# Mutating a nanobody against Orphan protein

The target is Orphan protein: MKKLSKVQLKQQTLVLNVADALEEQARAEIPGMLQCWFDVEYHLFPGSLLLCFQFENDQALKAAEPQLLKWQKRLSAAMVKKGVILKDMRKHLTFTLKGPED

The starting nanobody, numbered sequentially like the target: EVQVVESGGGLVQPGGSLRLSCAASGFTFGFVRISFAWYRQAPGNQHERVAIITSAGGTSYRDSVKGRFTISRDNAKNTGYLQMNSLKSEDTAVYYCATSILSWGLVNPWKLYWGQGTQVTVSS

Predicted starting complex, target first:
């Protein structure tokens, strides 16, 4: 079981706080949004960060797709407030049916 | 070591009710969030997800159980529940709790843990 360094732990904490805030907003605004999870390679942070909005079914996901860019912008803005710049905001948030266990 | 224990199964008549419990324990340092999911498997069939409740309280149900089953959670006890009403013979299966746990401070923080299952039998 591999533990994070102190710097990587701070990065994980930052991402968790951003993910939790976006999840709260998305669950209030997007029908069928189930949860927000993420994947990251911490030694390649922030370029490797991917937040995933999981939807309960394909119909809900497809209905939400027109909003994808809005949420990518919200992620980028939230990260800037934490002192992190995402060079291409479109690479860091996606909609999916998959959970973190998939 | 994380453990997941289901309970509350049994024999019930059609139209009856059961409440399943899923108690999660044994968390190590770094625990932050838990989701609970219920799966079921009848003999000769594949697993199917019945319901999920996320750490934020989001729920999703398989179409065949919507309106009859309700998933819930008690955060203080790290326990998930499945209230099963209006039970039908086709609900007969072994029900498994799957717990997705975010463990803070680990490189791969998301892990899935399964219980051993609890039998639900709906029969006259």
């Amino acid at each position: 079981m591999k533990k994070l360094s102190k710097v990587q732990l701070k990065q994980q904490t930052l991402v968790l706080n951003v993910a939790d805030a976006l999840e709260e907003q998305a669950r209030a605004e997007i029908p069928g949004m189930l949860q927000c999870w993420f994947d990251v390679e911490y030694h390649l942070f922030p370029g490797s960060l991917l937040l995933c909005f999981q939807f309960e079914n394909d119909q809900a996901l497809k209905a939400a797709e027109p909003q994808l860019l809005k949420w990518q912008k919200r992620l980028s803005a939230a990260m800037v407030k934490k002192g992190v710049i995402l060079k291409d905001m479109r690479k860091h948030l996606t909609f999916t049916l998959k959970g973190p266990e998939d | 070591e994380v453990q997941v224990v289901e309970s509350g199964g049994g024999l019930v008549q059609p139209g009856g009710s059961l409440r399943l419990s899923c108690a999660a324990s044994g968390f190590t340092f770094g625990f932050v969030r838990i989701s609970f999911a219920w799966y079921r498997q009848a003999p000769g069939n594949q697993h199917e997800r019945v319901a999920i409740i996320t750490s934020a309280g989001g729920t999703s149900y398989r179409d065949s159980v919507k309106g009859r089953f309700t998933i819930s959670r008690d955060n203080a006890k790290n326990t998930g529940y499945l209230q099963m009403n209006s039970l039908k013979s086709e609900d007969t299966a072994v029900y498994y709790c799957a717990t997705s746990i975010l463990s803070w401070g680990l490189v791969n923080p998301w892990k899935l843990y399964w219980g051993q299952g609890t039998q639900v039998t709906v029969s006259s």

All structures here are computed, and the effects on binding are predictions that no experiment has tested.

## Thr54→Met and Leu112→Pro

Problem: With the starting nanobody as the reference, what do Thr54→Met in binding loop CDR2 and Leu112→Pro in CDR3 do?

Solution: The mutant underperforms in silico and is set aside. In the reference, Thr54 rests against target Leu34 and Gln35 and hydrogen-bonds to the Leu34 backbone, while Leu112 touches target Glu101. Methionine lacks threonine's hydroxyl and proline restricts the backbone, but the mutant cannot be placed reliably, and either change could be responsible.

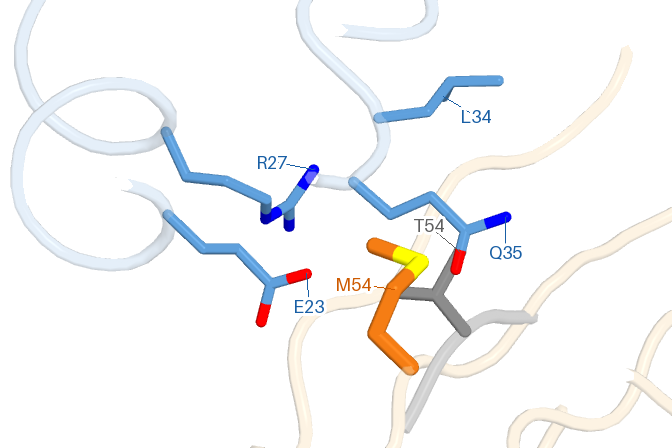
Thr54→Met near target Leu34 and Gln35, with the old side chain gray, the new one orange and target residues blue. Only one of the repeated predictions is pictured each time, with dashes for its possible hydrogen bonds; the discussion ignores those that don't recur across predictions.

## Trp110→Ile

Problem: How does Trp110→Ile, a smaller hydrophobic residue in CDR3, fare?

Solution: Predicted affinity is lower, so tryptophan stays. Trp110 lies against target Trp37 and Pro100 and hydrogen-bonds to the target's Phe38 backbone. The mutant's binding geometry is uncertain, but isoleucine probably cannot cover the same surface.

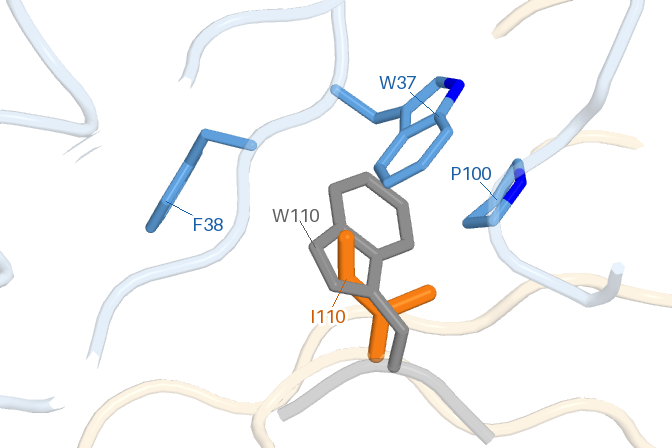
Trp110→Ile beside target Trp37, Phe38 and Pro100.

## Gly105→Asp

Problem: What happens when Gly105→Asp puts a negative charge in CDR3?

Solution: Predicted binding is about the same, and the reference stands. Aspartate preserves the backbone pairing with target Leu4 and adds a salt bridge to target Lys3, while binder Leu102 gains contact with target Phe38. Glycine's backbone hydrogen bond to target Gln12 disappears, so gains and losses may cancel.

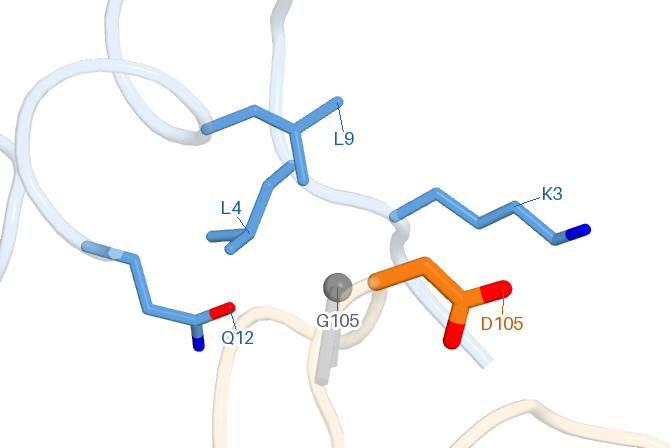
Gly105→Asp with target Lys3, Leu4 and Gln12.

## Ser60→Val and Trp104→Pro

Problem: What follows from pairing Ser60→Val in CDR2 with Trp104→Pro in CDR3?

Solution: The mutant roughly matches the reference in silico and is not kept. Ser60 only grazes target Leu34 and Glu56, and valine finds no lasting contact. Trp104 touches Leu9 and Leu16 on a target helix and hydrogen-bonds to its Thr13; proline retains only Leu16. This hints that the large ring is dispensable.

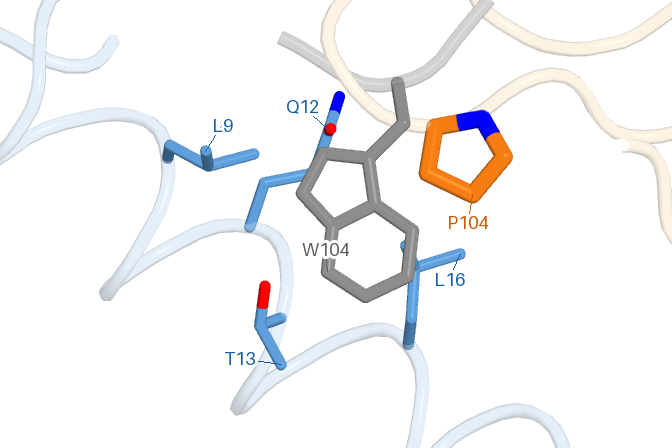
Trp104→Pro facing target Leu9, Thr13 and Leu16.

## Trp104→Asn and Trp110→Val

Problem: How does CDR3 respond to Trp104→Asn together with Trp110→Val?

Solution: This mutant is predicted to bind more weakly, leaving the reference in place. It removes the rings that meet target Leu9 and Leu16 at one site and Trp37 and Pro100 at another, and yields no dependable complex. The earlier isoleucine result makes position 110 a suspect, though the two effects are not separated here.

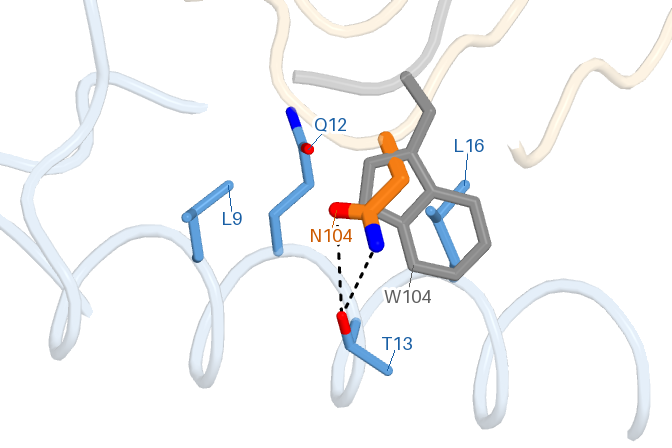
Trp104→Asn near target Leu9, Thr13 and Leu16.

## Ile52→Phe

Problem: What does an aromatic ring do in CDR2, through Ile52→Phe?

Solution: Predicted affinity is essentially unchanged, so Ile52 remains. Isoleucine just brushes target Leu34, whereas phenylalanine sits against both Leu34 and Gln35 on that strand. The extra contact brings no evident benefit.

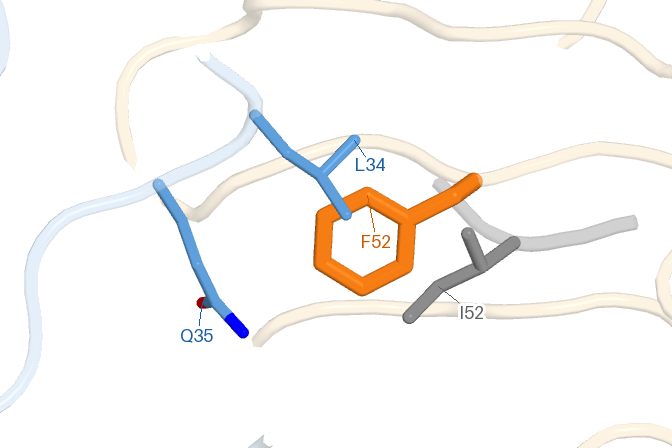
Ile52→Phe beside target Leu34 and Gln35.

## Ala56→Ser and Ser60→Lys

Problem: Do Ala56→Ser and Ser60→Lys, both in CDR2, change the prediction?

Solution: The pair performs much like the reference in silico, and neither is carried forward. Ser56 turns alanine's packing against target Glu23 into a hydrogen bond, and Lys60 leans on target Leu34, which serine hardly reaches. The new hydrogen bond may merely replace bonds to water.

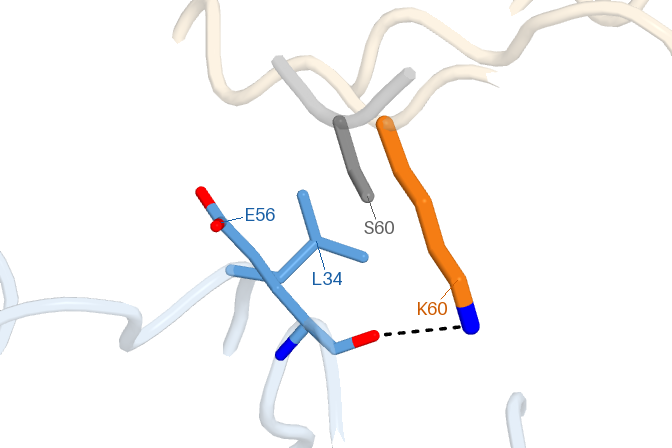
Ser60→Lys with target Leu34 and Glu56.

## Ala56→Gly

Problem: What is the effect of removing a CDR2 methyl group with Ala56→Gly?

Solution: The mutant is predicted to bind more tightly and becomes the reference. Alanine's contact with target Glu23 gives way to a backbone hydrogen bond to target Arg27. Binder Ser60 gains a hydrogen bond to target Glu56, while binder Trp110 loses its bond to target Phe38. Glycine's flexibility plausibly lets the loop settle differently.

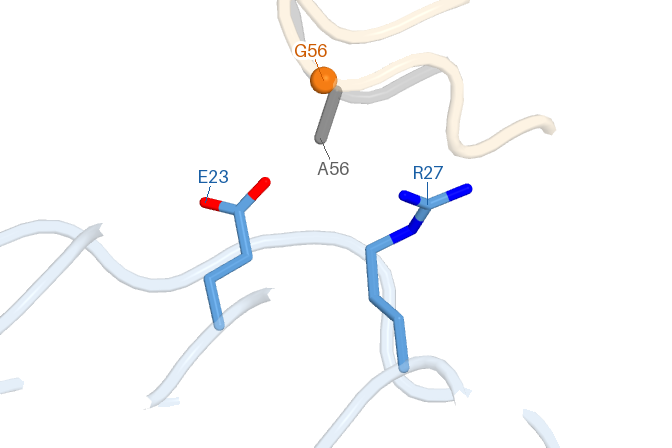
Ala56→Gly next to target Glu23 and Arg27.

## Ser60→Arg

Problem: With Gly56 in place, how does Ser60→Arg fare near target Glu56?

Solution: It underperforms in silico and is dropped. Both residues touch target Leu34 and Glu56, but arginine loses serine's hydrogen bond to Glu56 and forms no salt bridge despite the opposite charges. Binder Ile52 also loses contact with target Leu34, suggesting that the long side chain disturbs nearby packing.

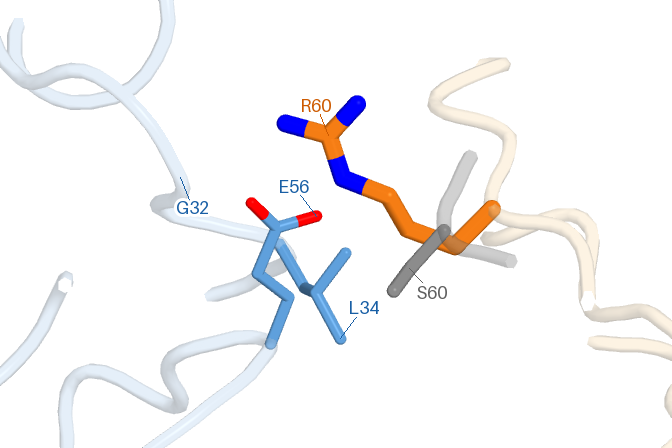
Ser60→Arg near target Gly32, Leu34 and Glu56.

## Trp110→Phe

Problem: What happens when Trp110→Phe exchanges one CDR3 aromatic for another?

Solution: Predicted affinity falls, and Trp110 is retained. Phenylalanine still meets target Trp37 and Pro100, and binder Arg33 even gains a salt bridge to target Glu23. These contacts do not explain the decline, although a need for tryptophan's broad surface would also fit the isoleucine and valine mutants.

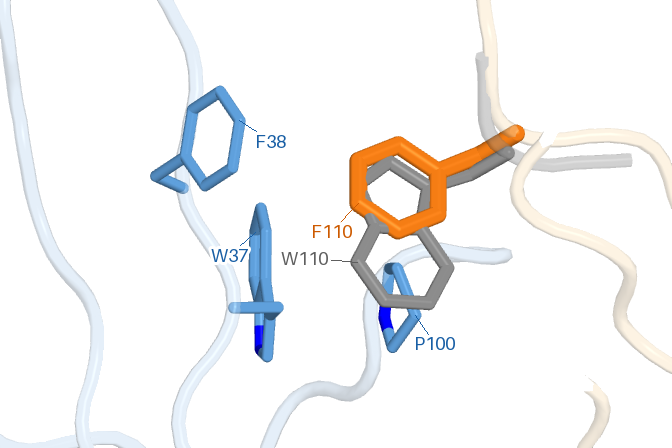
Trp110→Phe with target Trp37, Phe38 and Pro100.

## Leu102→Thr and Leu112→Tyr

Problem: How do Leu102→Thr and Leu112→Tyr act together in CDR3?

Solution: The mutant is predicted to bind far more weakly and is discarded. Leu102 normally contacts target Leu16, and Leu112 target Glu101. Shorter, more polar threonine may spoil the leucine pairing, or tyrosine may fit poorly; with no trustworthy docked arrangement, the cause stays open.

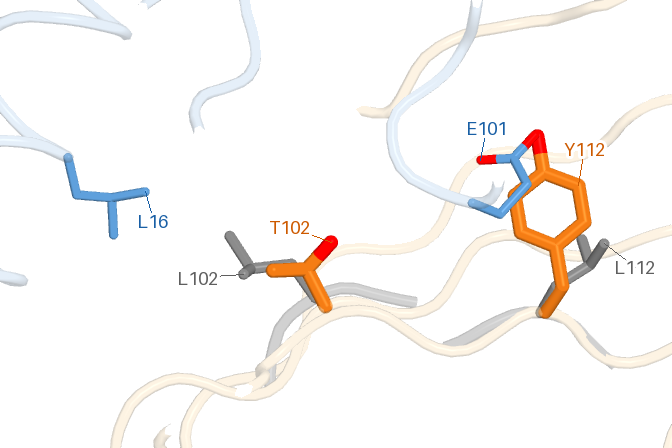
Leu102→Thr and Leu112→Tyr laid onto the reference pose, with target Leu16 and Glu101.

## Arg33→Ile and Trp104→Tyr

Problem: What comes of combining Arg33→Ile in CDR1 with Trp104→Tyr in CDR3?

Solution: Predicted affinity is lower, so the reference holds. Arg33's salt bridge to target Asp20 vanishes, and isoleucine makes no stable contact. Tyr104 touches target Leu16 in place of tryptophan's Leu9, Gln12 and Thr13, while binder Trp110 regains its bond to target Phe38. The missing charge pair is a plausible cause, but is not isolated.

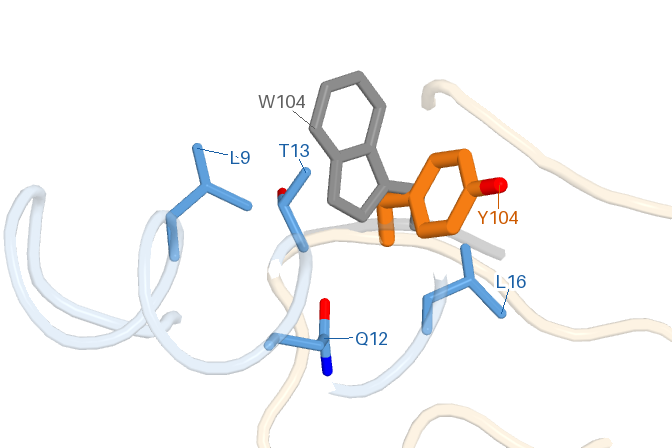
Trp104→Tyr facing target Leu9, Gln12, Thr13 and Leu16.

## Ser60→Lys

Problem: How does Ser60→Lys behave alone, now that binder position 56 is glycine?

Solution: The mutant underperforms in silico and is not adopted. Lysine still touches target Leu34 and Glu56, hydrogen-bonding to the latter's backbone, and binder Arg33 gains bonds to target Glu23 and Cys36. As with arginine, however, binder Ile52 comes away from target Leu34, which may outweigh those additions.

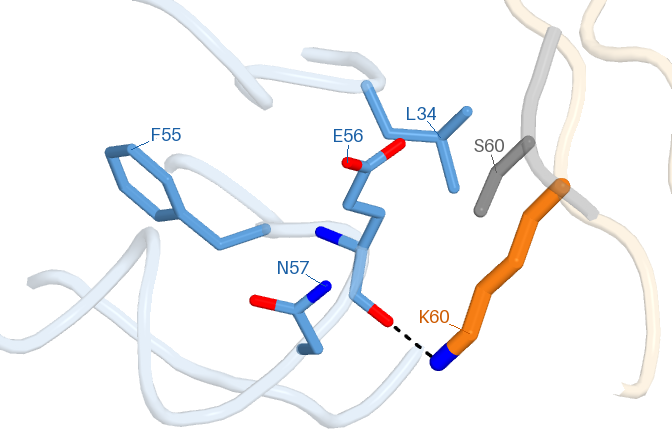
Ser60→Lys among target Leu34, Phe55, Glu56 and Asn57.

## Ser60→Gly

Problem: What if Ser60→Gly removes this CDR2 side chain altogether?

Solution: Predicted affinity is higher, and Gly60 joins Gly56 in the reference. Glycine gives up serine's hydrogen bond to target Glu56 and scarcely reaches that residue or Leu34. Instead, Glu56 gains a hydrogen bond from the backbone of binder Tyr61 and a salt bridge with binder framework residue Lys66. Clearing space apparently lets the neighbors engage.

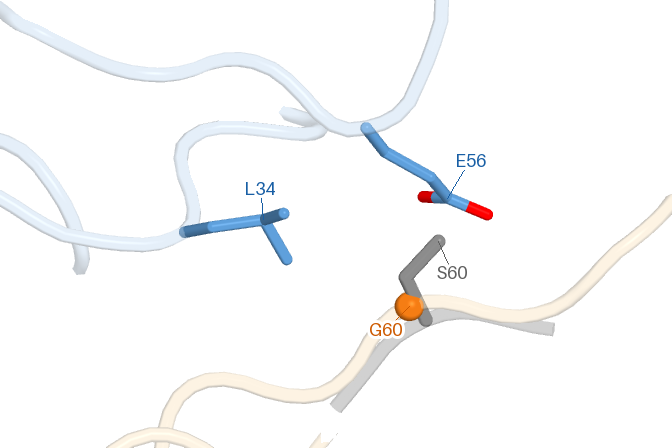
Ser60→Gly beside target Leu34 and Glu56.

## Gly56→Trp and Leu106→Glu

Problem: Where do Gly56→Trp in CDR2 and Leu106→Glu in CDR3 take the design?

Solution: The mutant underperforms by a wide margin in silico, and neither change stays. Trp56 lies against target Glu23 and Arg27 but loses the backbone bond to Arg27. Glu106 trades leucine's packing with target Met1 and Lys3 for a salt bridge to Lys3. Binder Thr54, Tyr61 and Ser100 lose hydrogen bonds to target Leu34, Glu56 and Glu101, respectively, suggesting a broad disturbance from either mutation or both.

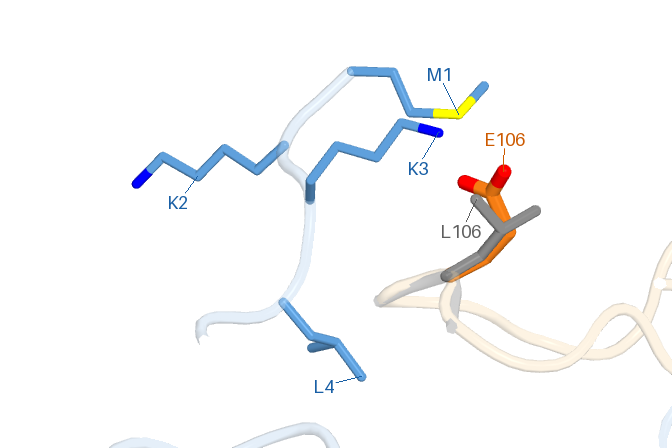
Leu106→Glu alongside target Met1, Lys2, Lys3 and Leu4.

## Gly60→Tyr

Problem: How does Gly60→Tyr, a ring bearing a hydroxyl, suit CDR2?

Solution: Binding is predicted to be much weaker, so glycine remains. Gly60 only skims target Leu34 and Glu56, and the tyrosine mutant has no well-defined placement. Crowding is a reasonable inference, consistent with arginine and lysine in designs carrying Gly56.

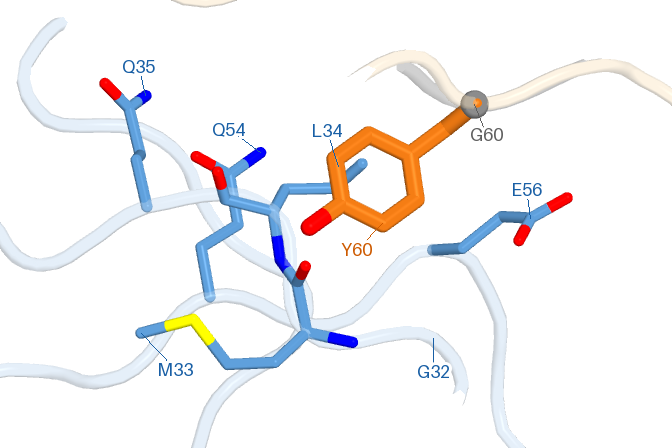
Gly60→Tyr laid onto the reference pose, near target Leu34, Gln54 and Glu56.

## Trp104→Leu

Problem: What does Trp104→Leu do where CDR3 meets the target helix?

Solution: This mutant far outperforms the reference in silico and replaces it. In this background, tryptophan and leucine both contact target Gln12 and Leu16, so the contacts alone do not explain the gain. A compact, flexible hydrophobic side chain may simply fit the helix better.

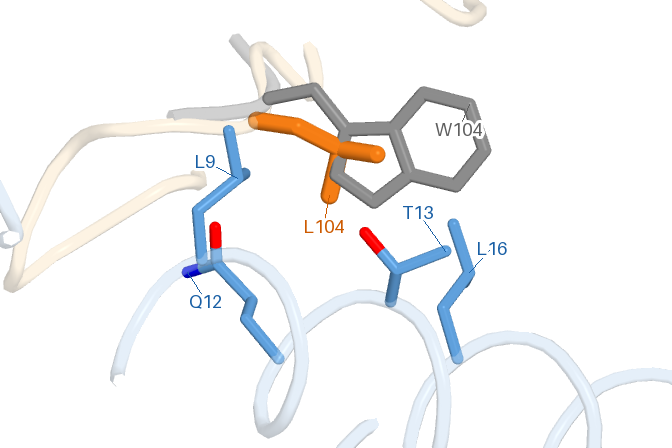
Trp104→Leu facing target Gln12 and Leu16.

## Ser100→Val and Leu112→Lys

Problem: With Leu104 in place, what do Ser100→Val and Leu112→Lys do in CDR3?

Solution: The mutant is predicted to bind more tightly, and both mutations are kept. Binder Val100 nestles against target Pro100, which serine only brushes. Leu112 has no persistent contact in this reference, whereas lysine lies along target Glu101 and forms a salt bridge with Asp102. Binder Arg49 also bonds to target Glu56, and binder Pro109 and Trp110 engage target Phe38. Both mutations look chemically suitable, but their contributions cannot be separated.

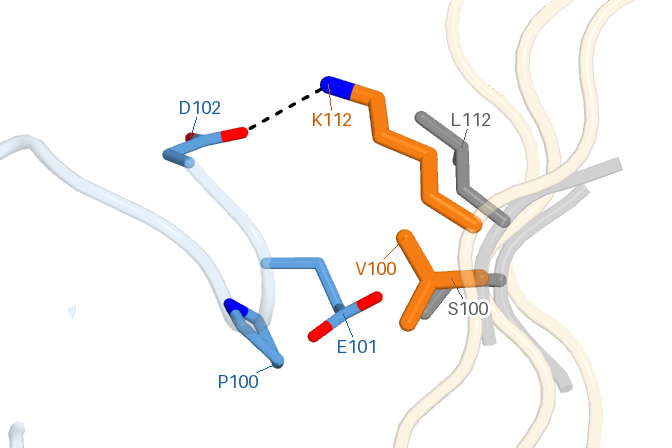
Ser100→Val and Leu112→Lys with target Pro100, Glu101 and Asp102.

## The resulting design

The top-ranked variant carries Ala56→Gly, Ser60→Gly, Ser100→Val, Trp104→Leu and Leu112→Lys, and its predicted affinity is far higher than the starting nanobody's.

Its sequence is: EVQVVESGGGLVQPGGSLRLSCAASGFTFGFVRISFAWYRQAPGNQHERVAIITSGGGTGYRDSVKGRFTISRDNAKNTGYLQMNSLKSEDTAVYYCATVILSLGLVNPWKKYWGQGTQVTVSS

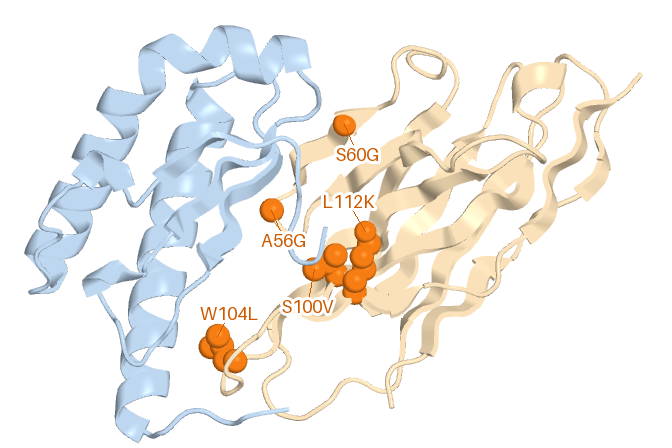
The whole complex, with the target pale blue, the binder pale orange and side chains that differ from the start as orange spheres.

## What this target wants from a binder

In CDR3, the predictions favor leucine at 104, alongside Leu102, against target Leu16, and tryptophan at 110 against target Trp37, Phe38 and Pro100. The backbones of binder Gly105 and Val107 pair with target Leu4 and Lys2. Hydrophobic Val100 and positively charged Lys112 are favored together at the target's Pro100 and acidic tail.

In CDR2, the models prefer glycine at 56 and 60, apparently helping the binder reach target Arg27 and Glu56. The leading design also keeps Thr54 bonded to target Leu34 and Arg33 paired with target Asp20, although both are only mutated alongside other positions.

The predictions argue against shrinking binder Trp110 or placing a bulky residue at 60 once Gly56 is present. A new salt bridge or extra contact does not by itself raise predicted affinity, so each mutation is best judged together with what happens to its neighbors.